Mutating a minibinder against a Photobacterium SMI1/KNR4 protein

The target is an SMI1/KNR4 family protein from Photobacterium.

Target sequence: MSDINWILSRGCCDLSSIQRIEEKYNIQFPKEYVDTVLEFNGGRPNRKLFDIKNRVECVFEALLNWDESRKQNMFDWMKIIESNTIIAFGQDPFGNAICFDFSGEKENPEVVFWNHELNNFEFIANNYSNFINELY

Starting binder: DEEDLEERLEQKLRKYKRRFLKEIREIRRQGGSNDEIEKIARAKFSEAKEVLREEFPGLNQKVFDYLVDDELFYVLRQVKNLP

Predicted complex (target, then binder):
């Protein structure tokens, strides 16, 4: 488990909102992620850099907020990506997203990077815990 | 409310970053070095910080400093990716 500190959390997140999305898409968000957003909704991590195959020092700016009234929220980003199996959970500072990819497994998704300019996805990590542990 | 102030500052910073990124792409097109662009970025964000602090006097100063400094950090990462 990583020693990530989450700061500047805001807005309301309750478990029923998360469960409603899980039921709608027939998925299960990772437990570590759910625990984090219930306590630190929209939080910014103290270690925020990660690498993908062809790009170093990518930025995990913040968790997306489960409160629809907030600017960078889960529901607006679901509309942007428009997928039943890929759901953004984090933002970078340049309009890209960090996403769960449930297309393979409904309970243990991979983590992928959505490039908004190319509209493509690149692999980041095998699961949420690995992604969090790789932040530097 | 303080959370609303945070979001308003974030929105202003996002708009400032977008405009400044256009400026640094132009500086790079004219042959500007990474060092020159970073120097300009730090000066511009220092000036913006002074102006914005007066606009957000009710926001906690550590939170204000963190948000502005984070935006500069993101810009400096982007300079490395300029052609």
């Amino acid at each position: 488990m990583s020693d990530i500190n989450w700061i500047l959390s805001r807005g309301c997140c309750d478990l029923s909102s998360i469960q409603r999305i899980e039921e709608k898409y027939n998925i299960q968000f990772p437990k570590e992620y759910v625990d984090t957003v219930l306590e630190f909704n929209g939080g910014r991590p103290n270690r925020k850099l990660f690498d993908i195959k062809n790009r170093v020092e990518c930025v995990f700016e913040a968790l997306l907020n489960w409160d629809e009234s907030r600017k960078q929220n889960m529901f607006d980003w679901m509309k942007i990506i428009e997928s039943n199996t890929i759901i953004a959970f984090g933002q970078d500072p340049f309009g890209n997203a960090i996403c769960f990819d449930f297309s393979g497994e409904k309970e243990n998704p991979e983590v992928v990077f959505w490039n908004h300019e190319l509209n493509n996805f690149e692999f980041i990590a095998n699961n949420y815990s690995n992604f969090i542990n790789e932040l530097y | 409310d303080e959370e609303d102030l945070e979001e308003r500052l974030e929105q202003k910073l996002r708009k400032y970053k977008r405009r400044f990124l256009k400026e640094i792409r132009e500086i790079r097109r004219q042959g500007g070095s990474n060092d020159e662009i970073e120097k300009i970025a730090r000066a511009k964000f220092s000036e913006a910080k002074e102006v914005l602090r007066e606009e957000f006097p009710g926001l906690n100063q550590k939170v204000f400093d963190y948000l502005v400094d984070d935006e500069l950090f993101y810009v400096l990462r982007q300079v490395k990716n300029l052609p």

Every structure here is modelled, and every verdict on binding is a prediction drawn from those models rather than a measurement.

1. In the starting binder, Lys17 hydrogen-bonds to the backbone of target Pro93, Asp70 forms salt bridges with target Arg44 and Lys48, and Glu71 sits near the like-charged target Glu61. What would you expect Lys17Arg, Asp70Glu and Glu71Gln to do to binding? Prediction: probably strengthen it, making this the current lead. Arg17 keeps the hydrogen bond and also rests against Pro93. Glu70 pairs with Arg44 but lies near Glu61, while Gln71 makes no lasting contact. Extra packing and the removal of a repulsive charge at 71 may both contribute.

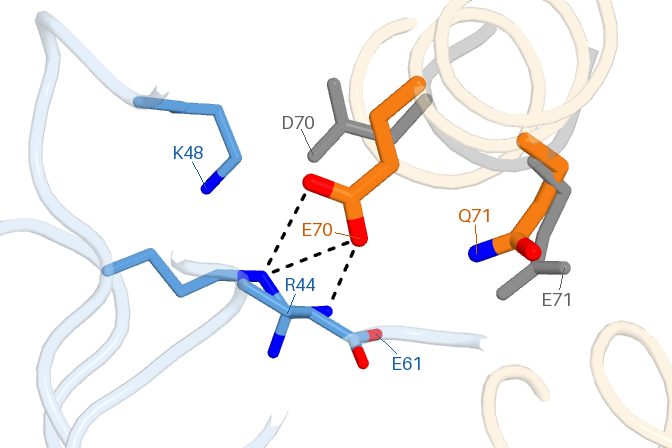
Asp70Glu and Glu71Gln beside target Arg44, Lys48 and Glu61, with old side chains in gray, new ones in orange and target residues in blue. In every panel, a dashed line is a polar contact in that particular model; the text follows the consensus of the predictions, so the two can differ.

2. Binder Tyr16 has no stable contact with the target, and Lys80 pairs with target Glu57. Does binding survive Tyr16Val and Lys80Arg intact? Prediction: no, it weakens, and the lead stands. Arg80 keeps the same contacts and Val16 stays off the target, so the interface offers no clear explanation.

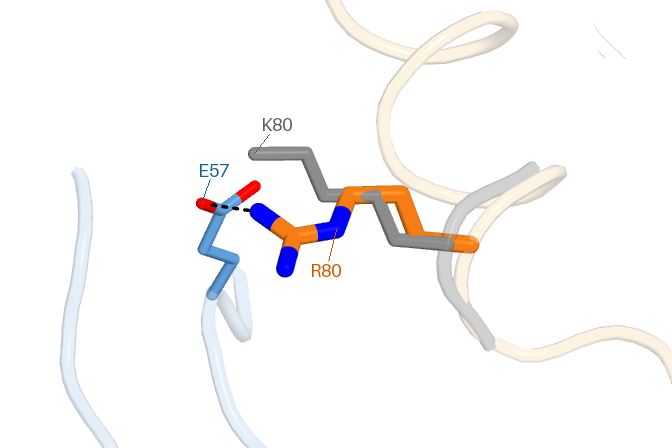
Lys80Arg beside target Glu57.

3. Binder Glu7 lies against target Arg70 and Lys71, pairing with the first and hydrogen-bonding to the backbone of the second. Binder Glu70 pairs with target Arg44, and Lys80 with target Glu57. Suppose we introduce Glu7Ile, Glu70Asp and Lys80Val: what happens? Prediction: binding probably weakens sharply, so we drop them. Ile7 loses its hold, Asp70 pairs with Lys48 instead, and Val80 only grazes target Val56 and Glu57. Replacing charged residues with hydrophobic ones at 7 and 80 likely costs useful attraction.

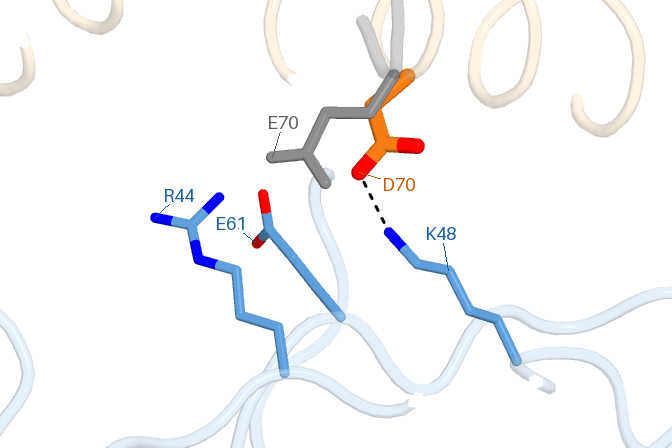
Glu70Asp with target Arg44, Lys48 and Glu61.

4. On helix 3, binder Arg77 contacts target Leu49, Glu57 and Val59, with a salt bridge to Glu57. Binder Asn81 touches target Arg55 and hydrogen-bonds to the backbone of target Val56. Do Arg77Val and Asn81His help or hurt? Prediction: they help, and both join the lead. Val77 has only glancing contacts, His81 keeps the backbone bond, and binder Glu70 now leans on target Lys48. The contacts do not readily explain the gain, but the salt bridge at 77 seems dispensable.

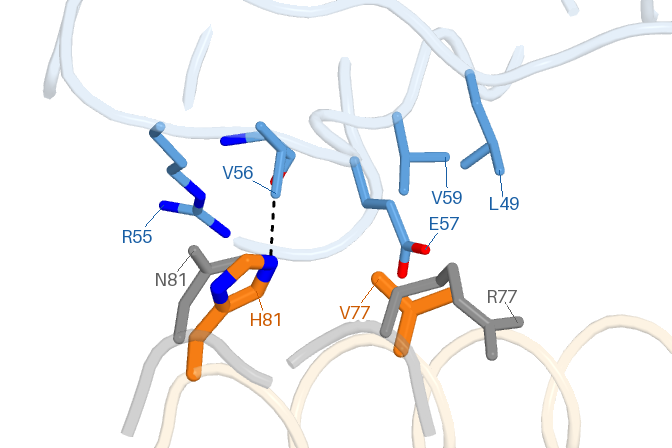
Arg77Val and Asn81His with target Leu49, Arg55, Val56, Glu57 and Val59.

5. Binder Glu10 pairs with target Arg10 and Arg44, and binder Arg14 with target Glu61. Binder Tyr74 hydrogen-bonds to target Lys48 and nestles among Val59, Glu61, Pro93 and Phe94. If we make Glu10Gln, Arg14Tyr and Tyr74Arg, do we lose affinity? Prediction: yes, it falls steeply, and the lead is unchanged. The model can no longer place the binder reliably. Plausibly, helix 1 misses its salt bridges and arginine fits the largely nonpolar site near Lys48 poorly.

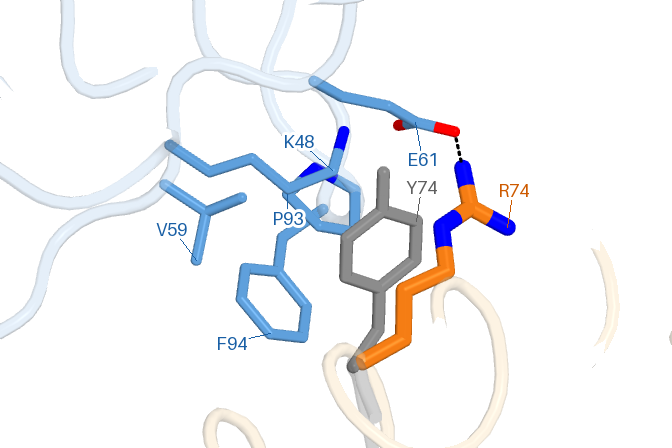
Tyr74Arg with target Lys48, Val59, Glu61, Pro93 and Phe94.

6. Binder Arg17 holds target Pro93, Tyr66 covers target Ile7 and Leu8, and Glu70 now bridges target Arg44 and Lys48. What should Arg17Lys, Tyr66Phe and Glu70Arg do to binding? Prediction: probably weaken it greatly, so none is kept. No dependable binding mode emerges. The first two mutations are conservative, which puts suspicion on the third, a positive charge aimed at a positive patch.

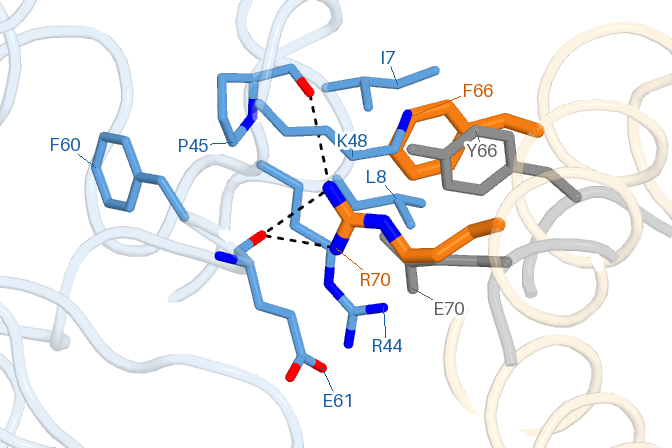
Glu70Arg and Tyr66Phe with target Ile7, Leu8, Arg44, Lys48 and Glu61.

7. Binder Val63 rests on target Leu8, Glu70 pairs with target Arg44 and Lys48, and Lys80 with target Glu57. Does binding come through Val63Leu, Glu70Lys and Lys80Gln intact? Prediction: no, it weakens severely, and we keep the lead. Again the binder's placement is uncertain. A second positive residue at 70 strengthens the case for repulsion, though losing the charge at 80 could also matter.

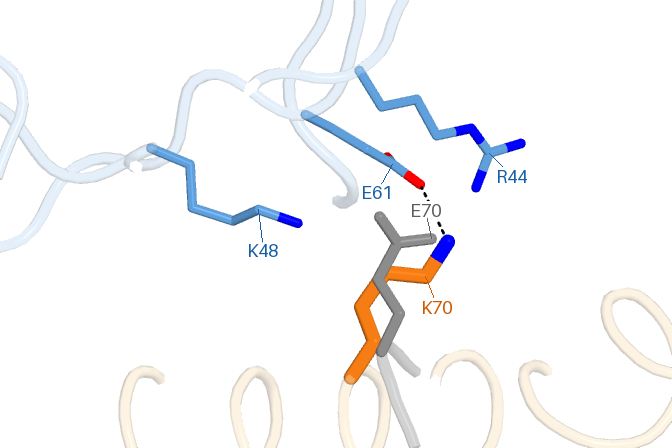
Glu70Lys with target Arg44, Lys48 and Glu61.

8. Binder Glu6 pairs with target Arg10, Val63 touches target Leu8, and Lys80 pairs with target Glu57. What would happen with Glu6Gln, Val63Pro and Lys80Arg? Prediction: binding would likely improve, and this becomes the lead. Gln6 merely brushes Leu8 and Arg10, Pro63 and Arg80 keep their predecessors' partners, and binder His81 now lies against Glu57. Proline may be comfortable this early in helix 3, but the source of the gain is unclear. Lys80Arg also appeared in step 2, a reminder that grouped mutations cannot be judged singly.

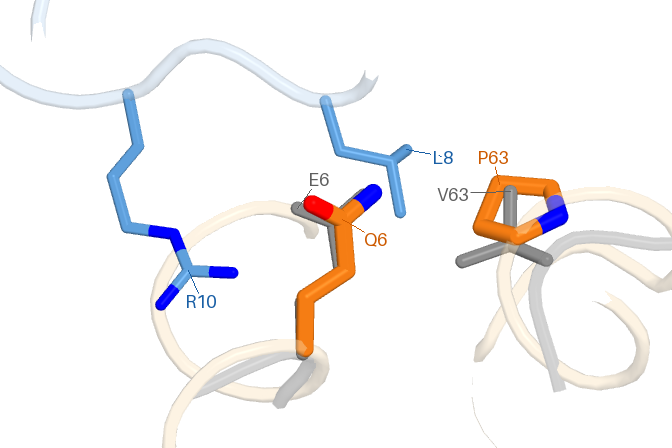
Glu6Gln and Val63Pro beside target Leu8 and Arg10.

9. Binder Glu10 pairs with target Arg10 and Arg44, Arg14 pairs with target Glu61, and Tyr74 spans target Lys48, Val59, Glu61 and Pro93. Do Glu10Pro, Arg14Lys and Tyr74Asn help or hurt? Prediction: they hurt badly and are discarded. Pro10 and Lys14 make no lasting contacts, and Asn74 reaches only Pro93. Lost salt bridges and packing are likely causes, and a mid-helix proline may distort helix 1.

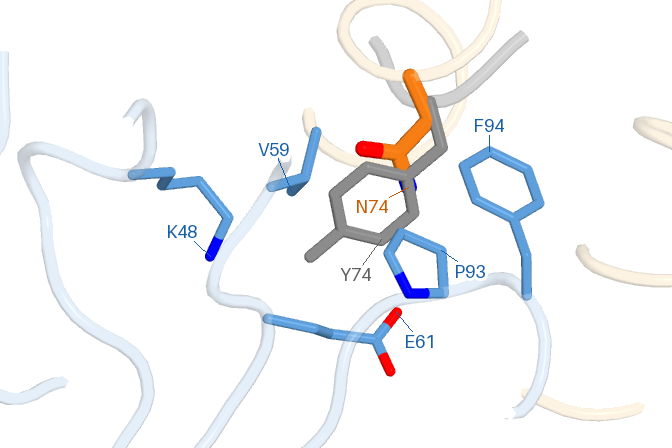
Tyr74Asn with target Lys48, Val59, Glu61, Pro93 and Phe94.

10. Binder Tyr66 lies over target Ile7 and Leu8, while Val77 skims target Leu49, Glu57 and Val59. Do Tyr66Gln and Val77Ile cost us affinity? Prediction: no, it stays about the same, and the lead stands. Gln66 keeps only Ile7 and binder Pro63 slips off Leu8, but the larger Ile77 settles against Leu49 and Glu57. The changes may offset each other, or both positions may simply be tolerant.

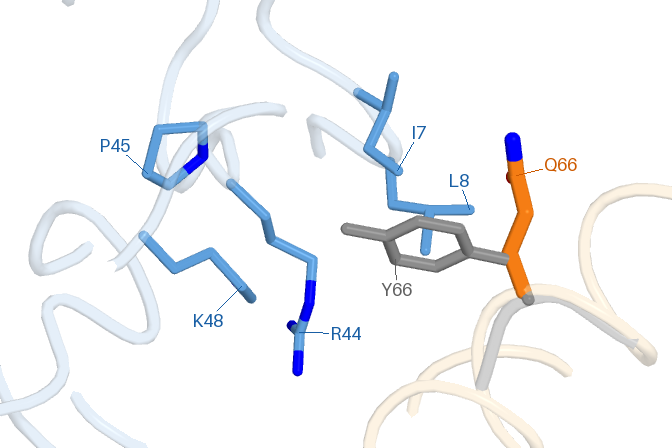
Tyr66Gln with target Ile7, Leu8, Arg44, Pro45 and Lys48.

11. Binder Arg17 grips target Pro93, Glu70 bridges target Arg44 and Lys48, and Tyr74 sits between target Lys48 and Pro93. What do you expect from Arg17Ala, Glu70Ala and Tyr74Arg? Prediction: probably far weaker binding, leaving the lead as it is. The model finds no convincing arrangement. Alanine cannot supply either side chain's polar interactions, and Arg74 may again be a poor fit.

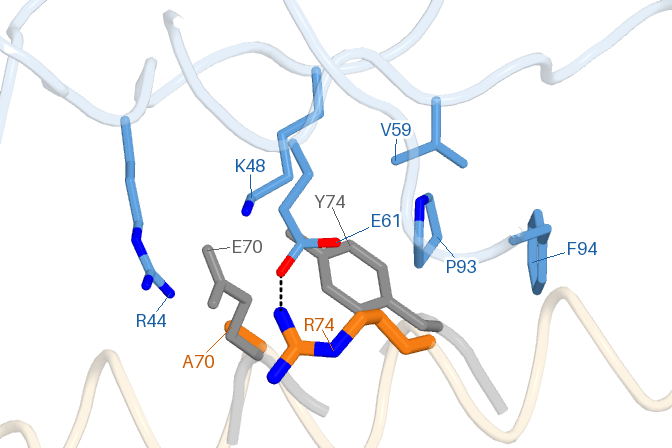
Tyr74Arg and Glu70Ala with target Arg44, Lys48, Val59, Glu61, Pro93 and Phe94.

12. Binder Glu3 touches target Arg10, pairs with target Arg70 and hydrogen-bonds to the backbone of target Gly11. Binder Glu10 pairs with target Arg10 and Arg44, and Phe73 rests on target Lys48 and Leu49. Does binding survive Glu3Leu, Glu10Lys and Phe73Trp intact? Prediction: no, it weakens, so we move on without them. Leu3 retains only packing, and Lys10 hydrogen-bonds to target Gln72 but faces the like charge of Arg44. Trp73 also reaches target Val59, apparently too little to repay the lost salt bridges.

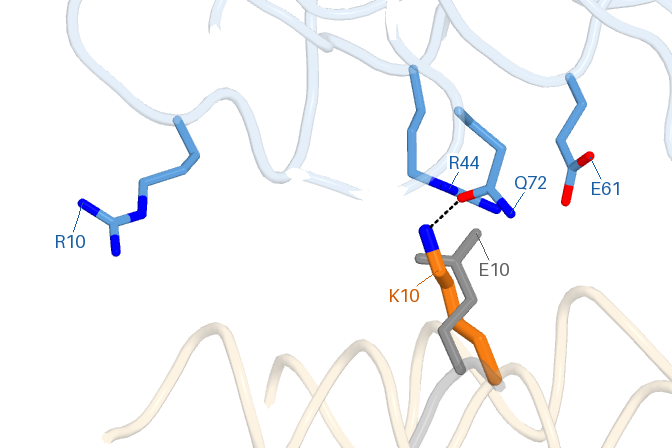
Glu10Lys with target Arg10, Arg44, Glu61 and Gln72.

13. Binder Leu67 sits on target Leu8, and Glu70 pairs with target Arg44 and Lys48. Suppose we try Leu67Tyr and Glu70Pro: what follows? Prediction: binding probably weakens a great deal, and the lead stays. Tyr67 keeps Leu8, reaches Arg44 and hydrogen-bonds to target Arg10, but Pro70 loses touch with the target. Proline removes the charge and may kink helix 3, making it the likelier culprit.

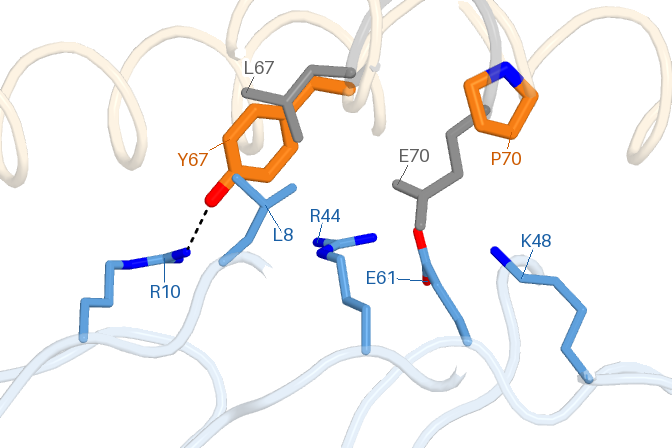
Leu67Tyr and Glu70Pro with target Leu8, Arg10, Arg44, Lys48 and Glu61.

14. Binder Glu7 holds target Arg70 and Lys71, binder Glu70 bridges target Arg44 and Lys48, and Phe73 covers target Lys48 and Leu49. Will Glu7Ala, Glu70Gln and Phe73Leu help or hurt? Prediction: they hurt, and none is adopted. Gln70 keeps its partners through hydrogen bonds, and Leu73 packs where phenylalanine did. Ala7 loses contact, and binder Asp4 and Glu10 lose salt bridges to target Arg70 and Arg10 respectively. As in step 3, helix 1 seems to loosen without Glu7.

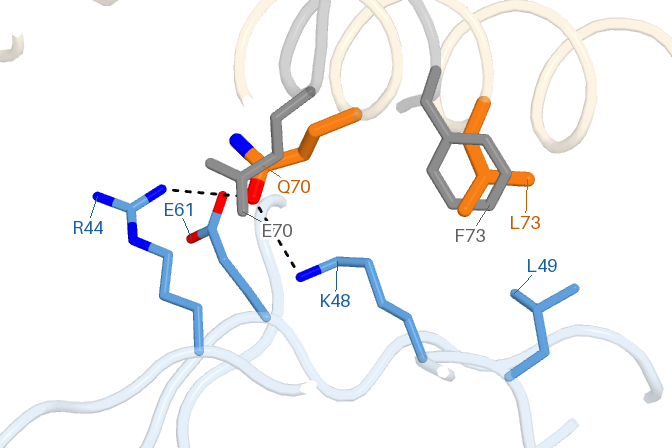
Glu70Gln and Phe73Leu with target Arg44, Lys48, Leu49 and Glu61.

15. Binder Tyr74 hydrogen-bonds to target Lys48 and contacts Val59, Glu61 and Pro93. Binder His81 lies on target Val56 and Glu57, hydrogen-bonding to the latter. If we make Tyr74Val and His81Tyr, do we lose affinity? Prediction: yes, it falls, and the lead holds. Tyr81 preserves most of histidine's contacts, whereas Val74 touches only target Pro93 and Phe94. Valine is hydrophobic but probably too short to span this site, and it has no hydroxyl for Lys48.

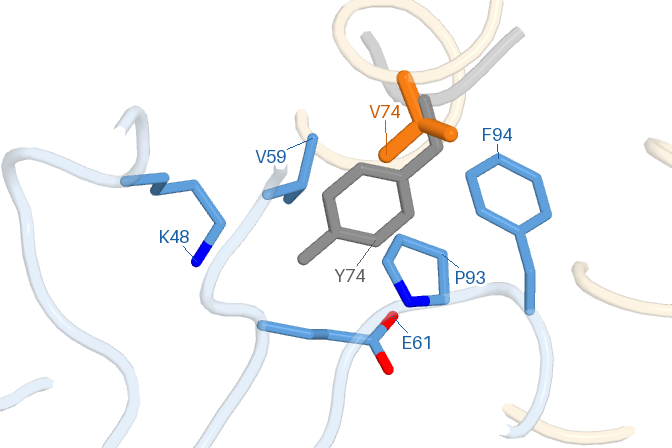
Tyr74Val with target Lys48, Val59, Glu61, Pro93 and Phe94.

16. Binder Glu3 contacts target Arg10, Gly11 and Arg70, and Glu7 engages target Arg70 and Lys71. What would Glu3Trp and Glu7Arg do to binding? Prediction: probably weaken it, so they are set aside. Trp3 lies against both arginines without a salt bridge, and Arg7 sits near the like-charged Lys71. The same neighboring salt bridges vanish as in step 14, suggesting again that this basic surface prefers acidic partners.

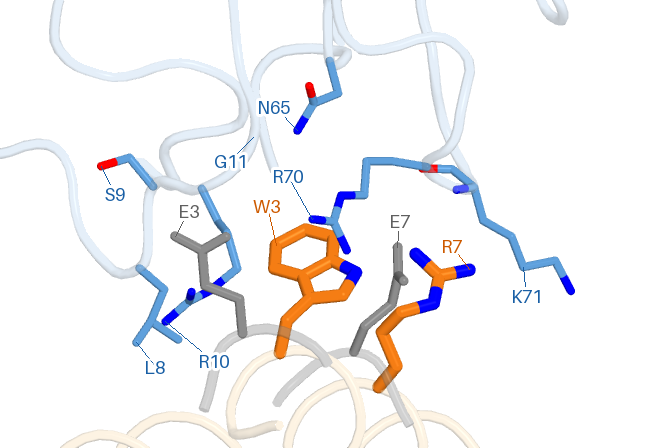
Glu3Trp and Glu7Arg with target Arg10, Gly11, Arg70 and Lys71.

The best design is the lead from step 8, which carries Glu6Gln, Lys17Arg, Val63Pro, Asp70Glu, Glu71Gln, Arg77Val, Lys80Arg and Asn81His. Its interface is modelled with confidence, and it is predicted to bind far better than the starting binder.

Final binder: DEEDLQERLEQKLRKYRRRFLKEIREIRRQGGSNDEIEKIARAKFSEAKEVLREEFPGLNQKPFDYLVDEQLFYVLVQVRHLP

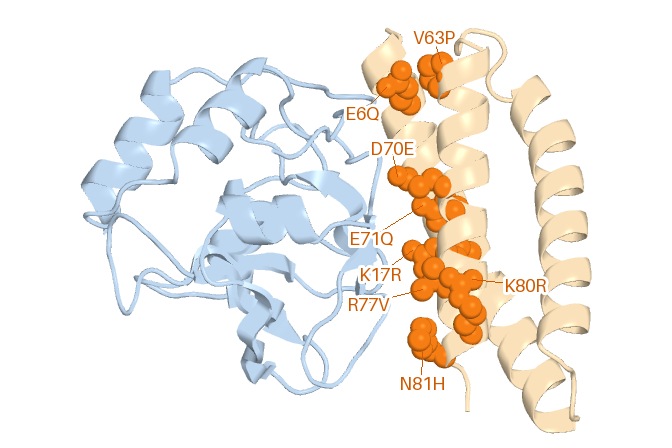
The final complex, with the target in pale blue, the binder in pale orange and side chains that differ from the start as orange spheres.

So what does this target want? On binder helix 1, the predictions favor acidic residues at 3, 4, 7 and 10, facing target Arg10, Arg44, Arg70 and Lys71, while the acid at 6 appears expendable. Farther along, binder Arg14 meets target Glu61 and binder Arg17 holds target Pro93.

On helix 3, they favor glutamate at 70 for target Arg44 and Lys48, and tyrosine at 74, which combines broad packing with a hydrogen bond to Lys48. Binder Pro63, Tyr66 and Leu67 cover the greasy patch at target Ile7 and Leu8, and binder Phe73 covers target Leu49. The best design also has a neutral residue at 71, a small hydrophobic one at 77, and Arg80 and His81 facing target Glu57.

The predictions argue against positive charges at binder positions 7, 10 and 70, prolines in the middle of either helix, and small or charged replacements for Tyr74. Since every step combined mutations, these preferences are inferred from patterns rather than established one residue at a time.